Side-chain edits in an antibody Fv modeled against an archaeal PadR domain

The starting design was an antibody Fv set against the PadR N-terminal domain-containing protein, an archaeal transcription regulator, with both variable domains in contact. All structures were computed, and whether an edit strengthened, weakened or maintained binding was predicted rather than measured.

Target sequence: MDNLSIKILKHLKKHENEDTYQIIVDLGFSAKTGGKIRYRLRKLEVEKYIKKSGKLSGGYGKSKRFFIWNITQKGRNILKK

Starting design: VH: QVQLVQSGAEVKKPGSSVKVSCKASGGDFSRRVISWVRQAPGQGLEWMGSILPVFRDTNYAQKFQGRVTITADESTSTAYMELSSLRSEDTAVYYCARVKTFAMAHWGQGTLVTVSS VL: DIQMTQSPSSVSASVGDRVTITCRASQGIDLGLNWYQQKPGKAPKLLIYAANFLQSGVPSRFSGSGSGTDFTLTISSLQPEDFATYYCQQIKLPPTFGQGTKVEIK

Co-folded model of the target and the binder:
Amino acid sequence: MDNLSIKILKHLKKHENEDTYQIIVDLGFSAKTGGKIRYRLRKLEVEKYIKKSGKLSGGYGKSKRFFIWNITQKGRNILKK
Amino acid sequence: QVQLVQSGAEVKKPGSSVKVSCKASGGDFSRRVISWVRQAPGQGLEWMGSILPVFRDTNYAQKFQGRVTITADESTSTAYMELSSLRSEDTAVYYCARVKTFAMAHWGQGTLVTVSS
Amino acid sequence: DIQMTQSPSSVSASVGDRVTITCRASQGIDLGLNWYQQKPGKAPKLLIYAANFLQSGVPSRFSGSGSGTDFTLTISSLQPEDFATYYCQQIKLPPTFGQGTKVEIK
């Protein structure tokens, strides 16, 4: 598990119901440069470390859809190692 | 604990400008959107604009475009809203709010701006 | 711009009553709706975000439901401190508020 995945999991352990845009900004990216974050969120979801808890669109003046994310128990467990 | 403290009430003449401050404490000022919302006496809430301080990324409501300027000073954790060419219909309470998950989760106490001749 | 229409404009209710407030968007907004409470002379207070998520510190008697265009705020058992004006707000640019619903003591 790479450093970015660990940062995302630690962020979602601390912040429940967090949207994609806020994760991008909090990890130091802009909406334009946040592709790494979006890709990593997809991978973590496929691997079941995180889950979608809601869907939003048009927030912050952006046309893209943003999901609300939460860490799973599997995600919490991997941080303990 | 997130807290937003706004500057005091102001009385202004038509045609002048006002600049309201919003000092944040607690939380991450630079990486949270600050919105500005006003409320005329006895009326509902009206969004004016917003800023994301770290990138100085602003959005303005079209009706205020050209009259409103929203800025932020990261070193003092303070956001500002300046409204120019004031008219009597600009009399309102002006609020700042910190946005989380697209919601205005923390609000300042409000600043009454009265525009009268 | 997305128009937000609340109903009713006011409701007269007693302590213990179930109160339901609705909000309709002029176009689809998914779950992008928030609810606020405002008391006279005070700033608004966030109650519900993303249609149905309860803000921290808000009593569980408040709940939100709906998606798309039709949304509901429910107060399951009205308390004396709940007499206030309630606003819905959609999150797309520009964010817009409903006109408000005043909840008054009967």

Numbering is sequential along each chain, not by an antibody scheme. Binder residues are marked VH or VL, and unmarked residues are the target's.

CDR-H1 and CDR-H2 lay along the helix bearing Gln22, Val25 and Asp26. CDR-H3 reached between Asn17 and Tyr60, while VL met Asn17, the strand residues Ser53, Leu56, Ser57 and Ile68, and the glycine-rich loop around Tyr60. Salt bridges joined VH Arg32 to Asp26 and VH Asp57 to Lys62.

Trial 1 tested VH p.Lys100Arg, and predicted affinity stayed about level with the starting design. In CDR-H3, the lysine had only grazed His15, Glu18 and Tyr60, whereas the arginine formed a salt bridge with Glu18. An exposed ion pair may barely repay the cost of displacing water. The edit was not kept.

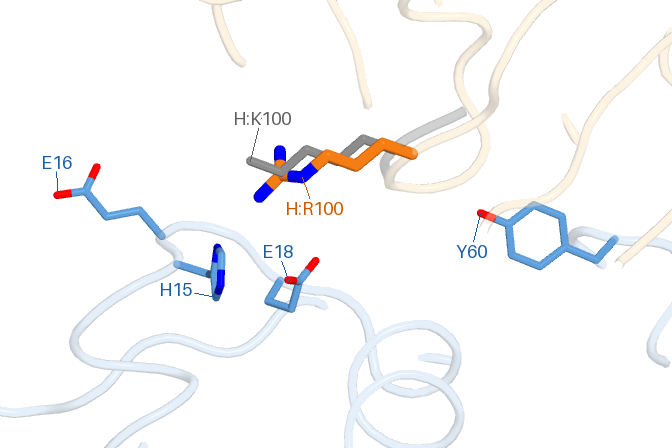
VH p.Lys100Arg near His15, Glu16, Glu18 and Tyr60, with the old side chain gray, the new one orange and target residues blue. These views use one predicted model apiece and draw its polar contacts as dashes; the description keeps to bonds found in a majority of the models.

In trial 2, modeling suggested that, upon VH p.Phe102Met and VL p.Ile29Val/p.Leu93Phe, the binder gained affinity. At CDR-H3 position 102, methionine gave up the ring's contacts with Asp19 and Tyr21 but kept Leu56, Gly59, Tyr60, Phe66 and the backbone hydrogen bond to Tyr60. A flexible nonpolar chain may fit this hydrophobic patch well. VL Phe93 met Gly61 as the leucine had, VL position 29 stayed off the target, and VL Ile91 lost Gly59. No single edit could be credited, and all three were carried forward.

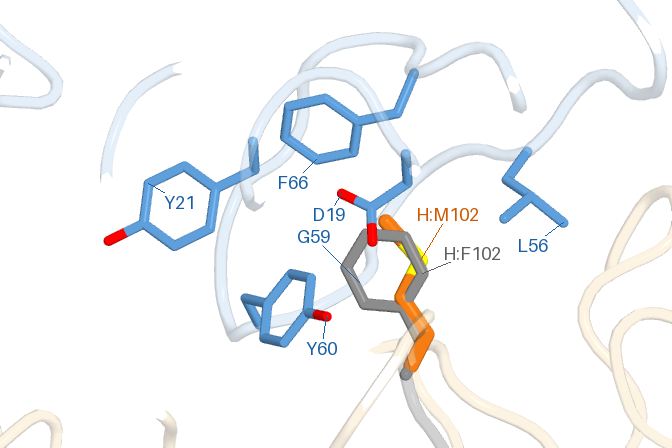
VH p.Phe102Met among Asp19, Tyr21, Leu56, Gly59, Tyr60 and Phe66.

With VH p.Asp57Pro/p.Val99Ala/p.Lys100His in the sequence in trial 3, expected affinity was lower than for the best design so far. Proline in CDR-H2 could not replace the salt bridge to Lys62, and alanine in CDR-H3 no longer reached Tyr60. VH His100 merely brushed Glu16, Asn17 and Glu18. The lost charge pair and nonpolar contact plausibly explained the decline, and the set was discarded.

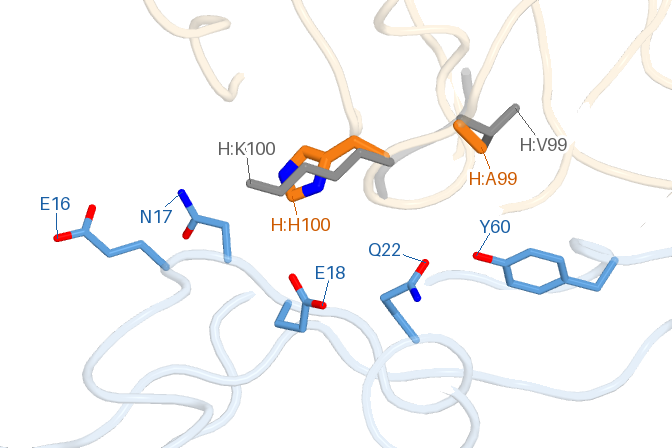
VH p.Val99Ala/p.Lys100His with Glu16, Asn17, Glu18, Gln22 and Tyr60.

Trial 4 checked VH p.Arg31Lys/p.Val99Phe and VL p.Gly32Asp in silico; the combination looked like a large downgrade and was dropped. VH Arg31, in CDR-H1, had rested against Val25 and Asp26 and hydrogen-bonded to the Val25 backbone. VH Val99 had met Tyr60, and VL Gly32 had skimmed Leu56. The variant could not be placed reliably, so its contacts were unknown, although a carboxylate beside the nonpolar Leu56 might be unfavorable.

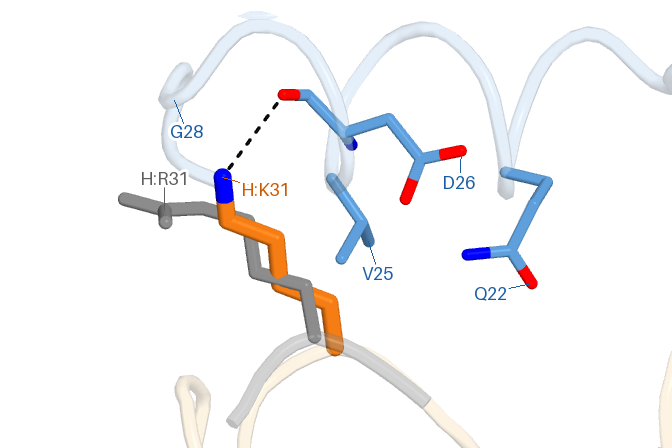
VH p.Arg31Lys with Gln22, Val25, Asp26 and Gly28.

In trial 5, VH p.Phe55Leu and VL p.Leu31Phe/p.Phe53Tyr left the predicted hold on the target far looser. VH Phe55, in CDR-H2, had lain against Phe29 and Ser30. VL Leu31 had lightly touched Lys55 and Leu56, and VL Phe53 had covered Asn17, Ser53 and Ile68. No dependable binding geometry emerged, leaving the cause unresolved, and none of the edits was kept.

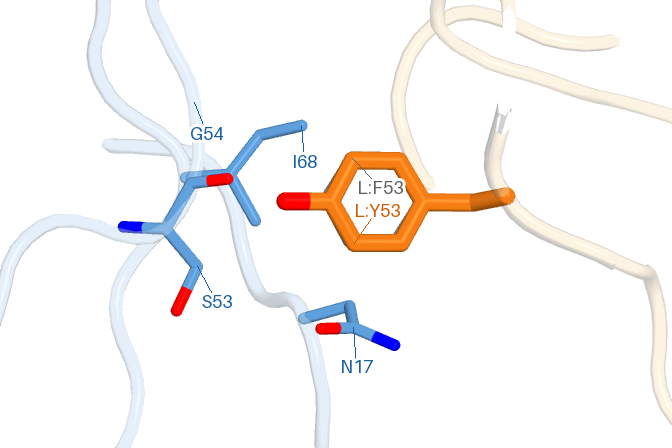
VL p.Phe53Tyr with Asn17, Ser53, Gly54 and Ile68, the variant overlaid on the earlier design's pose.

For VH p.Arg31Asn/p.Val99Glu/p.Lys100Arg in trial 6, computed affinity was diminished versus the best design so far. VH Arg100 engaged His15 and Gln22 and formed salt bridges with Glu18 and Asp26. However, VH Asn31 kept Val25 but lost Asp26, and VH Glu99 scarcely reached Tyr60. Elsewhere, VH Leu52 left Val25, VH Phe55 left Ser30, and the hydrogen bond to the Asn17 backbone passed from VH Thr101 to VL Tyr49. New polar contacts apparently did not offset the lost packing, and the set was rejected.

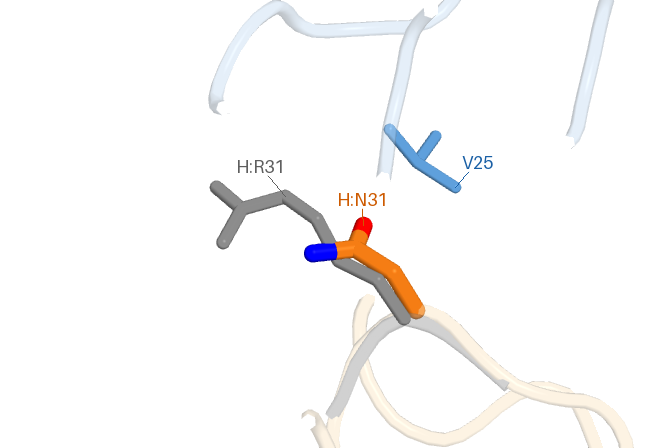
VH p.Arg31Asn beside Val25, with the old binder overlaid on the new pose.

In trial 7, modeling indicated that, upon VH p.Arg31Asn/p.Met102Phe and VL p.Phe93Leu, the binder lost affinity. Two of these edits restored starting residues. VH Phe102 regained Asp19 but lacked the backbone hydrogen bond to Tyr60, while VL Leu93 still met Gly61. As in trial 6, VH Asn31 missed Asp26 and VH Leu52 lost Val25, hinting that the longer, cationic arginine better suited this helix. The design from trial 2 remained in place.

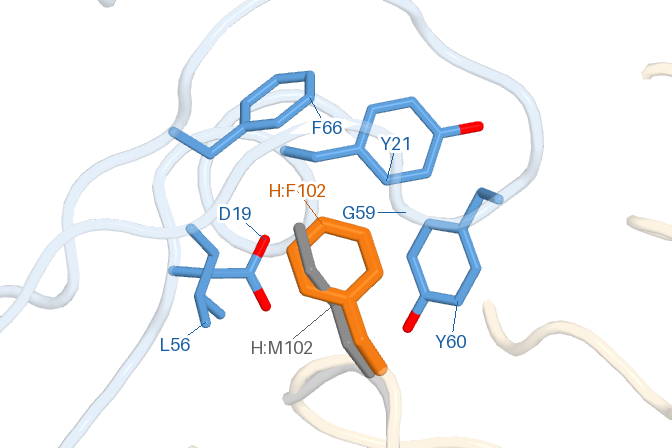
VH p.Met102Phe among Asp19, Tyr21, Leu56, Gly59, Tyr60 and Phe66.

Once VH p.Phe55Trp was in the sequence in trial 8, predicted affinity was higher. The phenylalanine had reached only Phe29 and Ser30. The tryptophan spread across Tyr21, Ile24, Val25, Ser30 and Ala31 and hydrogen-bonded to the Phe29 backbone. Its larger ring and indole NH probably suited this junction of helix and loop, where nonpolar surface adjoins an available backbone carbonyl. The gain belonged to this edit alone, and it was carried forward.

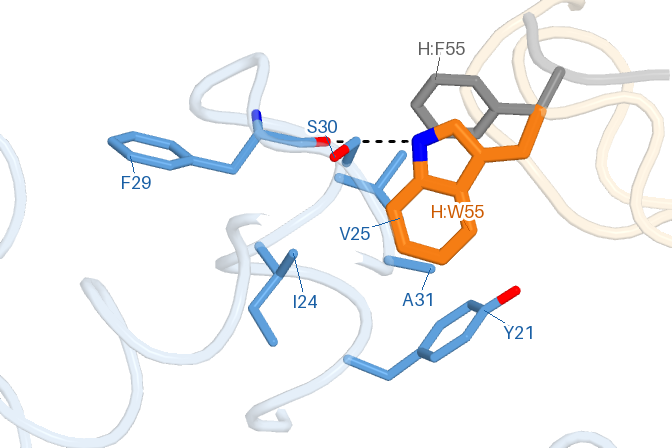
VH p.Phe55Trp with Tyr21, Ile24, Val25, Phe29, Ser30 and Ala31.

Trial 9 examined VL p.Asp30Ala/p.Gly32Thr/p.Tyr49Lys computationally, and the result looked like a major step down. In CDR-L1, VL Ala30 lost the aspartate's contact with Lys55, while VL Thr32 pressed against Leu56. The framework residue VL Tyr49 had both covered and hydrogen-bonded to Asn17, and lysine did neither. VH Met102 also traded Gly59 and Phe66 for Ile68, displacing a contact made by VH Thr101. The disturbance thus seemed to extend into CDR-H3, and the edits were discarded.

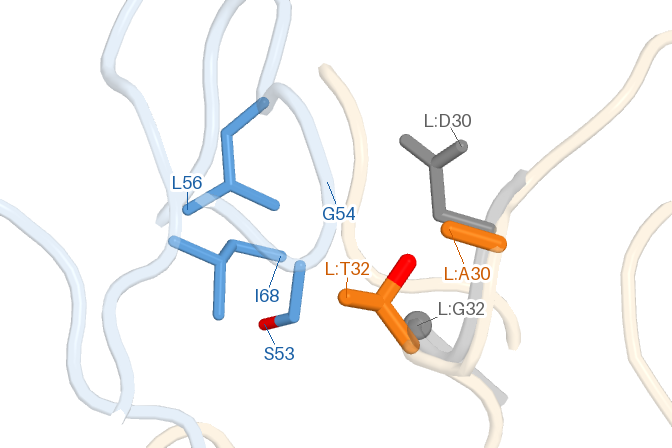
VL p.Asp30Ala/p.Gly32Thr near Ser53, Gly54, Leu56 and Ile68, with the old binder overlaid on the new pose.

In trial 10, VH p.Asp57Glu/p.Val99Phe/p.Thr101Leu left the modeled grip looser than that of the best design so far. VH Glu57 preserved the Lys62 salt bridge and added a hydrogen bond to Tyr21, and VH Phe99 still met Tyr60. VH Leu101, lacking a hydroxyl, lay against Glu18 and lost the threonine's Ile68 contact and hydrogen bond to the Asn17 backbone. VL Tyr49 lost its bond to Asn17 too. Weaker anchoring there was a likely cause, and the set was not kept.

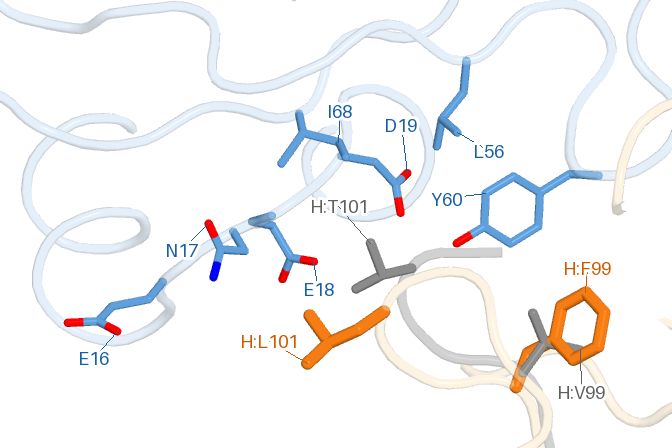
VH p.Val99Phe/p.Thr101Leu with Glu16, Asn17, Glu18, Asp19, Leu56, Tyr60 and Ile68.

For VH p.Asp57Trp/p.Thr101Asn and VL p.Lys92Leu in trial 11, predicted affinity was greatly diminished. VH Trp57 exchanged the Lys62 salt bridge for contact with Tyr60, and VL Leu92, in CDR-L3, left Ser57. VH Asn101 only skirted His15, Glu16 and Asn17, so polarity alone apparently could not replace threonine. The binder shifted, with VH Arg32 losing Gln22 and VH Met102 losing Leu56 and its bond to Tyr60. These edits were dropped.

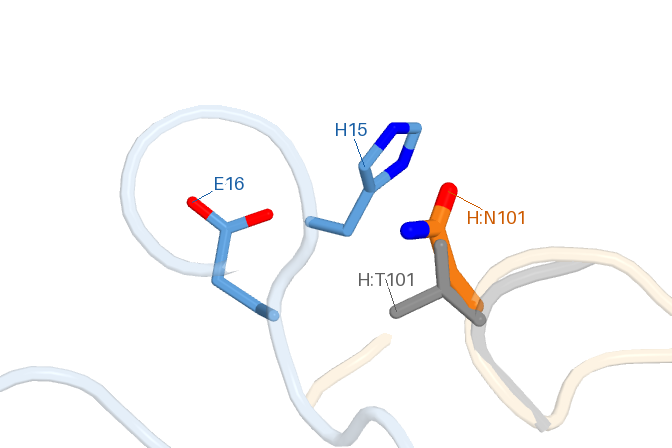
VH p.Thr101Asn near His15 and Glu16, with the old binder overlaid on the new pose.

In trial 12, modeling suggested that, upon VH p.Arg31Asn/p.Trp55Phe/p.Met102Arg, the binder lost much of its affinity. No trustworthy complex was obtained, and the set was rejected. It removed the arginine beside Val25 and the tryptophan favored in trial 8, and put a charge where methionine had nestled against Leu56, Tyr60 and Phe66. Burying that charge would probably be costly, but the effects could not be separated.

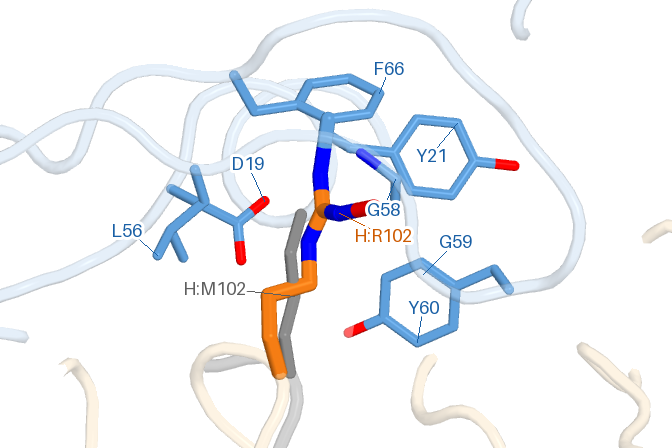
VH p.Met102Arg with Asp19, Tyr21, Leu56, Gly58, Gly59, Tyr60 and Phe66.

With VH p.Asn59Leu in place in trial 13, expected affinity was essentially unchanged. Both side chains at this CDR-H2 position made only glancing contact with Tyr60 and Gly61, so added hydrophobicity presumably had little surface to act on. The asparagine was retained.

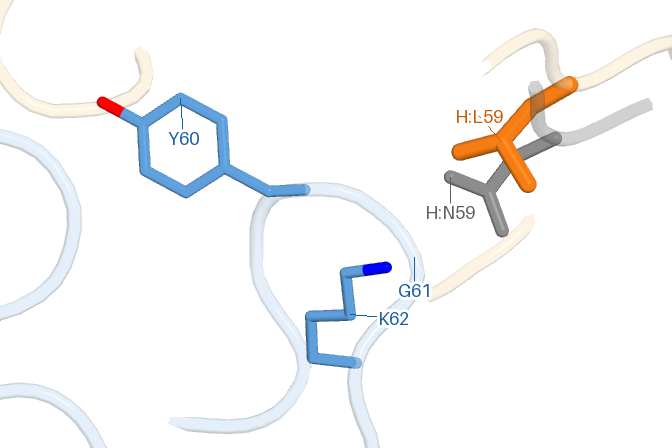
VH p.Asn59Leu near Tyr60, Gly61 and Lys62.

Trial 14 assessed VH p.Lys100Arg and VL p.Leu31Gln/p.Phe53Lys in silico; the combination looked like an upgrade. VH Arg100 hydrogen-bonded to the Glu16 backbone, where lysine had just grazed Tyr60. VL Gln31 kept the leucine's Gly54 contact and main-chain pairing with Lys55, and added a bond to the Lys55 backbone. In CDR-L2, VL Lys53 still lay against Asn17 and Ile68 while bonding to the Ser53 backbone. These long donor side chains apparently reached exposed carbonyls without sacrificing packing. All three were carried forward, though their shares were unknown and the arginine alone had been neutral in trial 1.

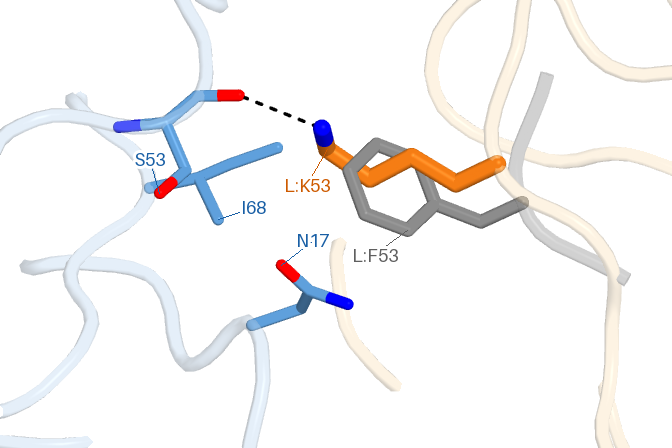
VL p.Phe53Lys with Asn17, Ser53 and Ile68.

In trial 15, VH p.Val33Phe/p.Arg100Lys and VL p.Ala50Phe left the predicted hold much looser. VH Phe33, in CDR-H1, added Gly61 to the valine's contacts with Tyr21 and Tyr60, and VL Phe50 settled against Ile68, which alanine had hardly reached. Other VH residues also gained contact with Tyr60 and Gly61. However, VH Lys100 made no lasting contact, VH Arg31 lost Asp26, VH Asp57 lost Lys62, and VH Thr101 lost its bond to Asn17. The added bulk may have pushed these anchors out of register, and the edits were discarded.

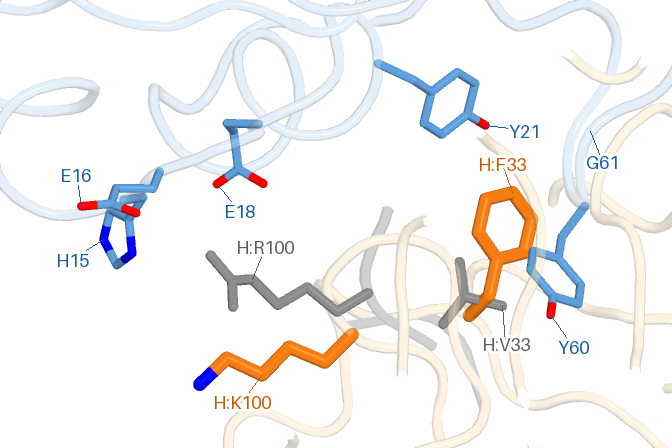
VH p.Val33Phe/p.Arg100Lys with His15, Glu16, Glu18, Tyr21, Tyr60 and Gly61.

The best design overall came from trial 14 and carried VH p.Phe55Trp/p.Lys100Arg/p.Phe102Met and VL p.Ile29Val/p.Leu31Gln/p.Phe53Lys/p.Leu93Phe. Its interface was modeled with confidence, and it was predicted to bind far better than the start.

Final design: VH: QVQLVQSGAEVKKPGSSVKVSCKASGGDFSRRVISWVRQAPGQGLEWMGSILPVWRDTNYAQKFQGRVTITADESTSTAYMELSSLRSEDTAVYYCARVRTMAMAHWGQGTLVTVSS VL: DIQMTQSPSSVSASVGDRVTITCRASQGVDQGLNWYQQKPGKAPKLLIYAANKLQSGVPSRFSGSGSGTDFTLTISSLQPEDFATYYCQQIKFPPTFGQGTKVEIK

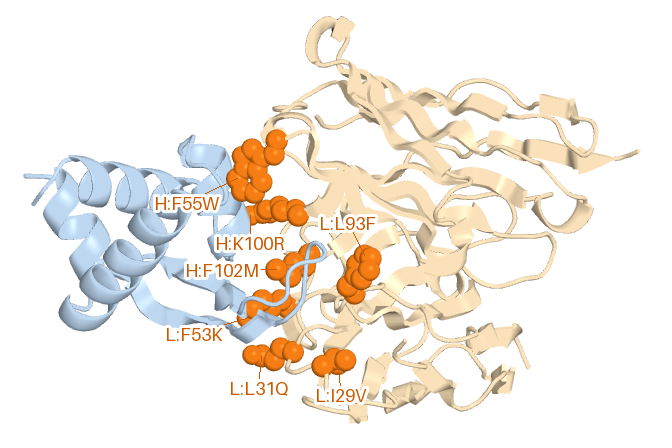
The whole final complex, with the target pale blue, the binder pale orange and side chains that differ from the start as orange spheres.

The predictions most clearly favored a large aromatic with a hydrogen-bond donor at VH 55, spanning Tyr21, Val25 and the loop at Phe29. On evidence from combined edits, they also favored methionine at VH 102 against Leu56, Tyr60 and Phe66, valine at VH 33 and VH 99 beside Tyr60, and long donors at VH 100, VL 31 and VL 53 for the target's backbone. The preferred designs kept arginines at VH 31 and VH 32 by Asp26, an acid at VH 57 for Lys62, VL Asp30 by Lys55, and VH Thr101 and VL Tyr49 on Asn17.

The predictions disfavored combinations that removed those anchors, put charge into the hydrophobic patch, or enlarged the small residues at VH 33, VL 32 and VL 50. Added contacts brought no predicted gain when the hold on Asn17 or Lys62 was given up in exchange.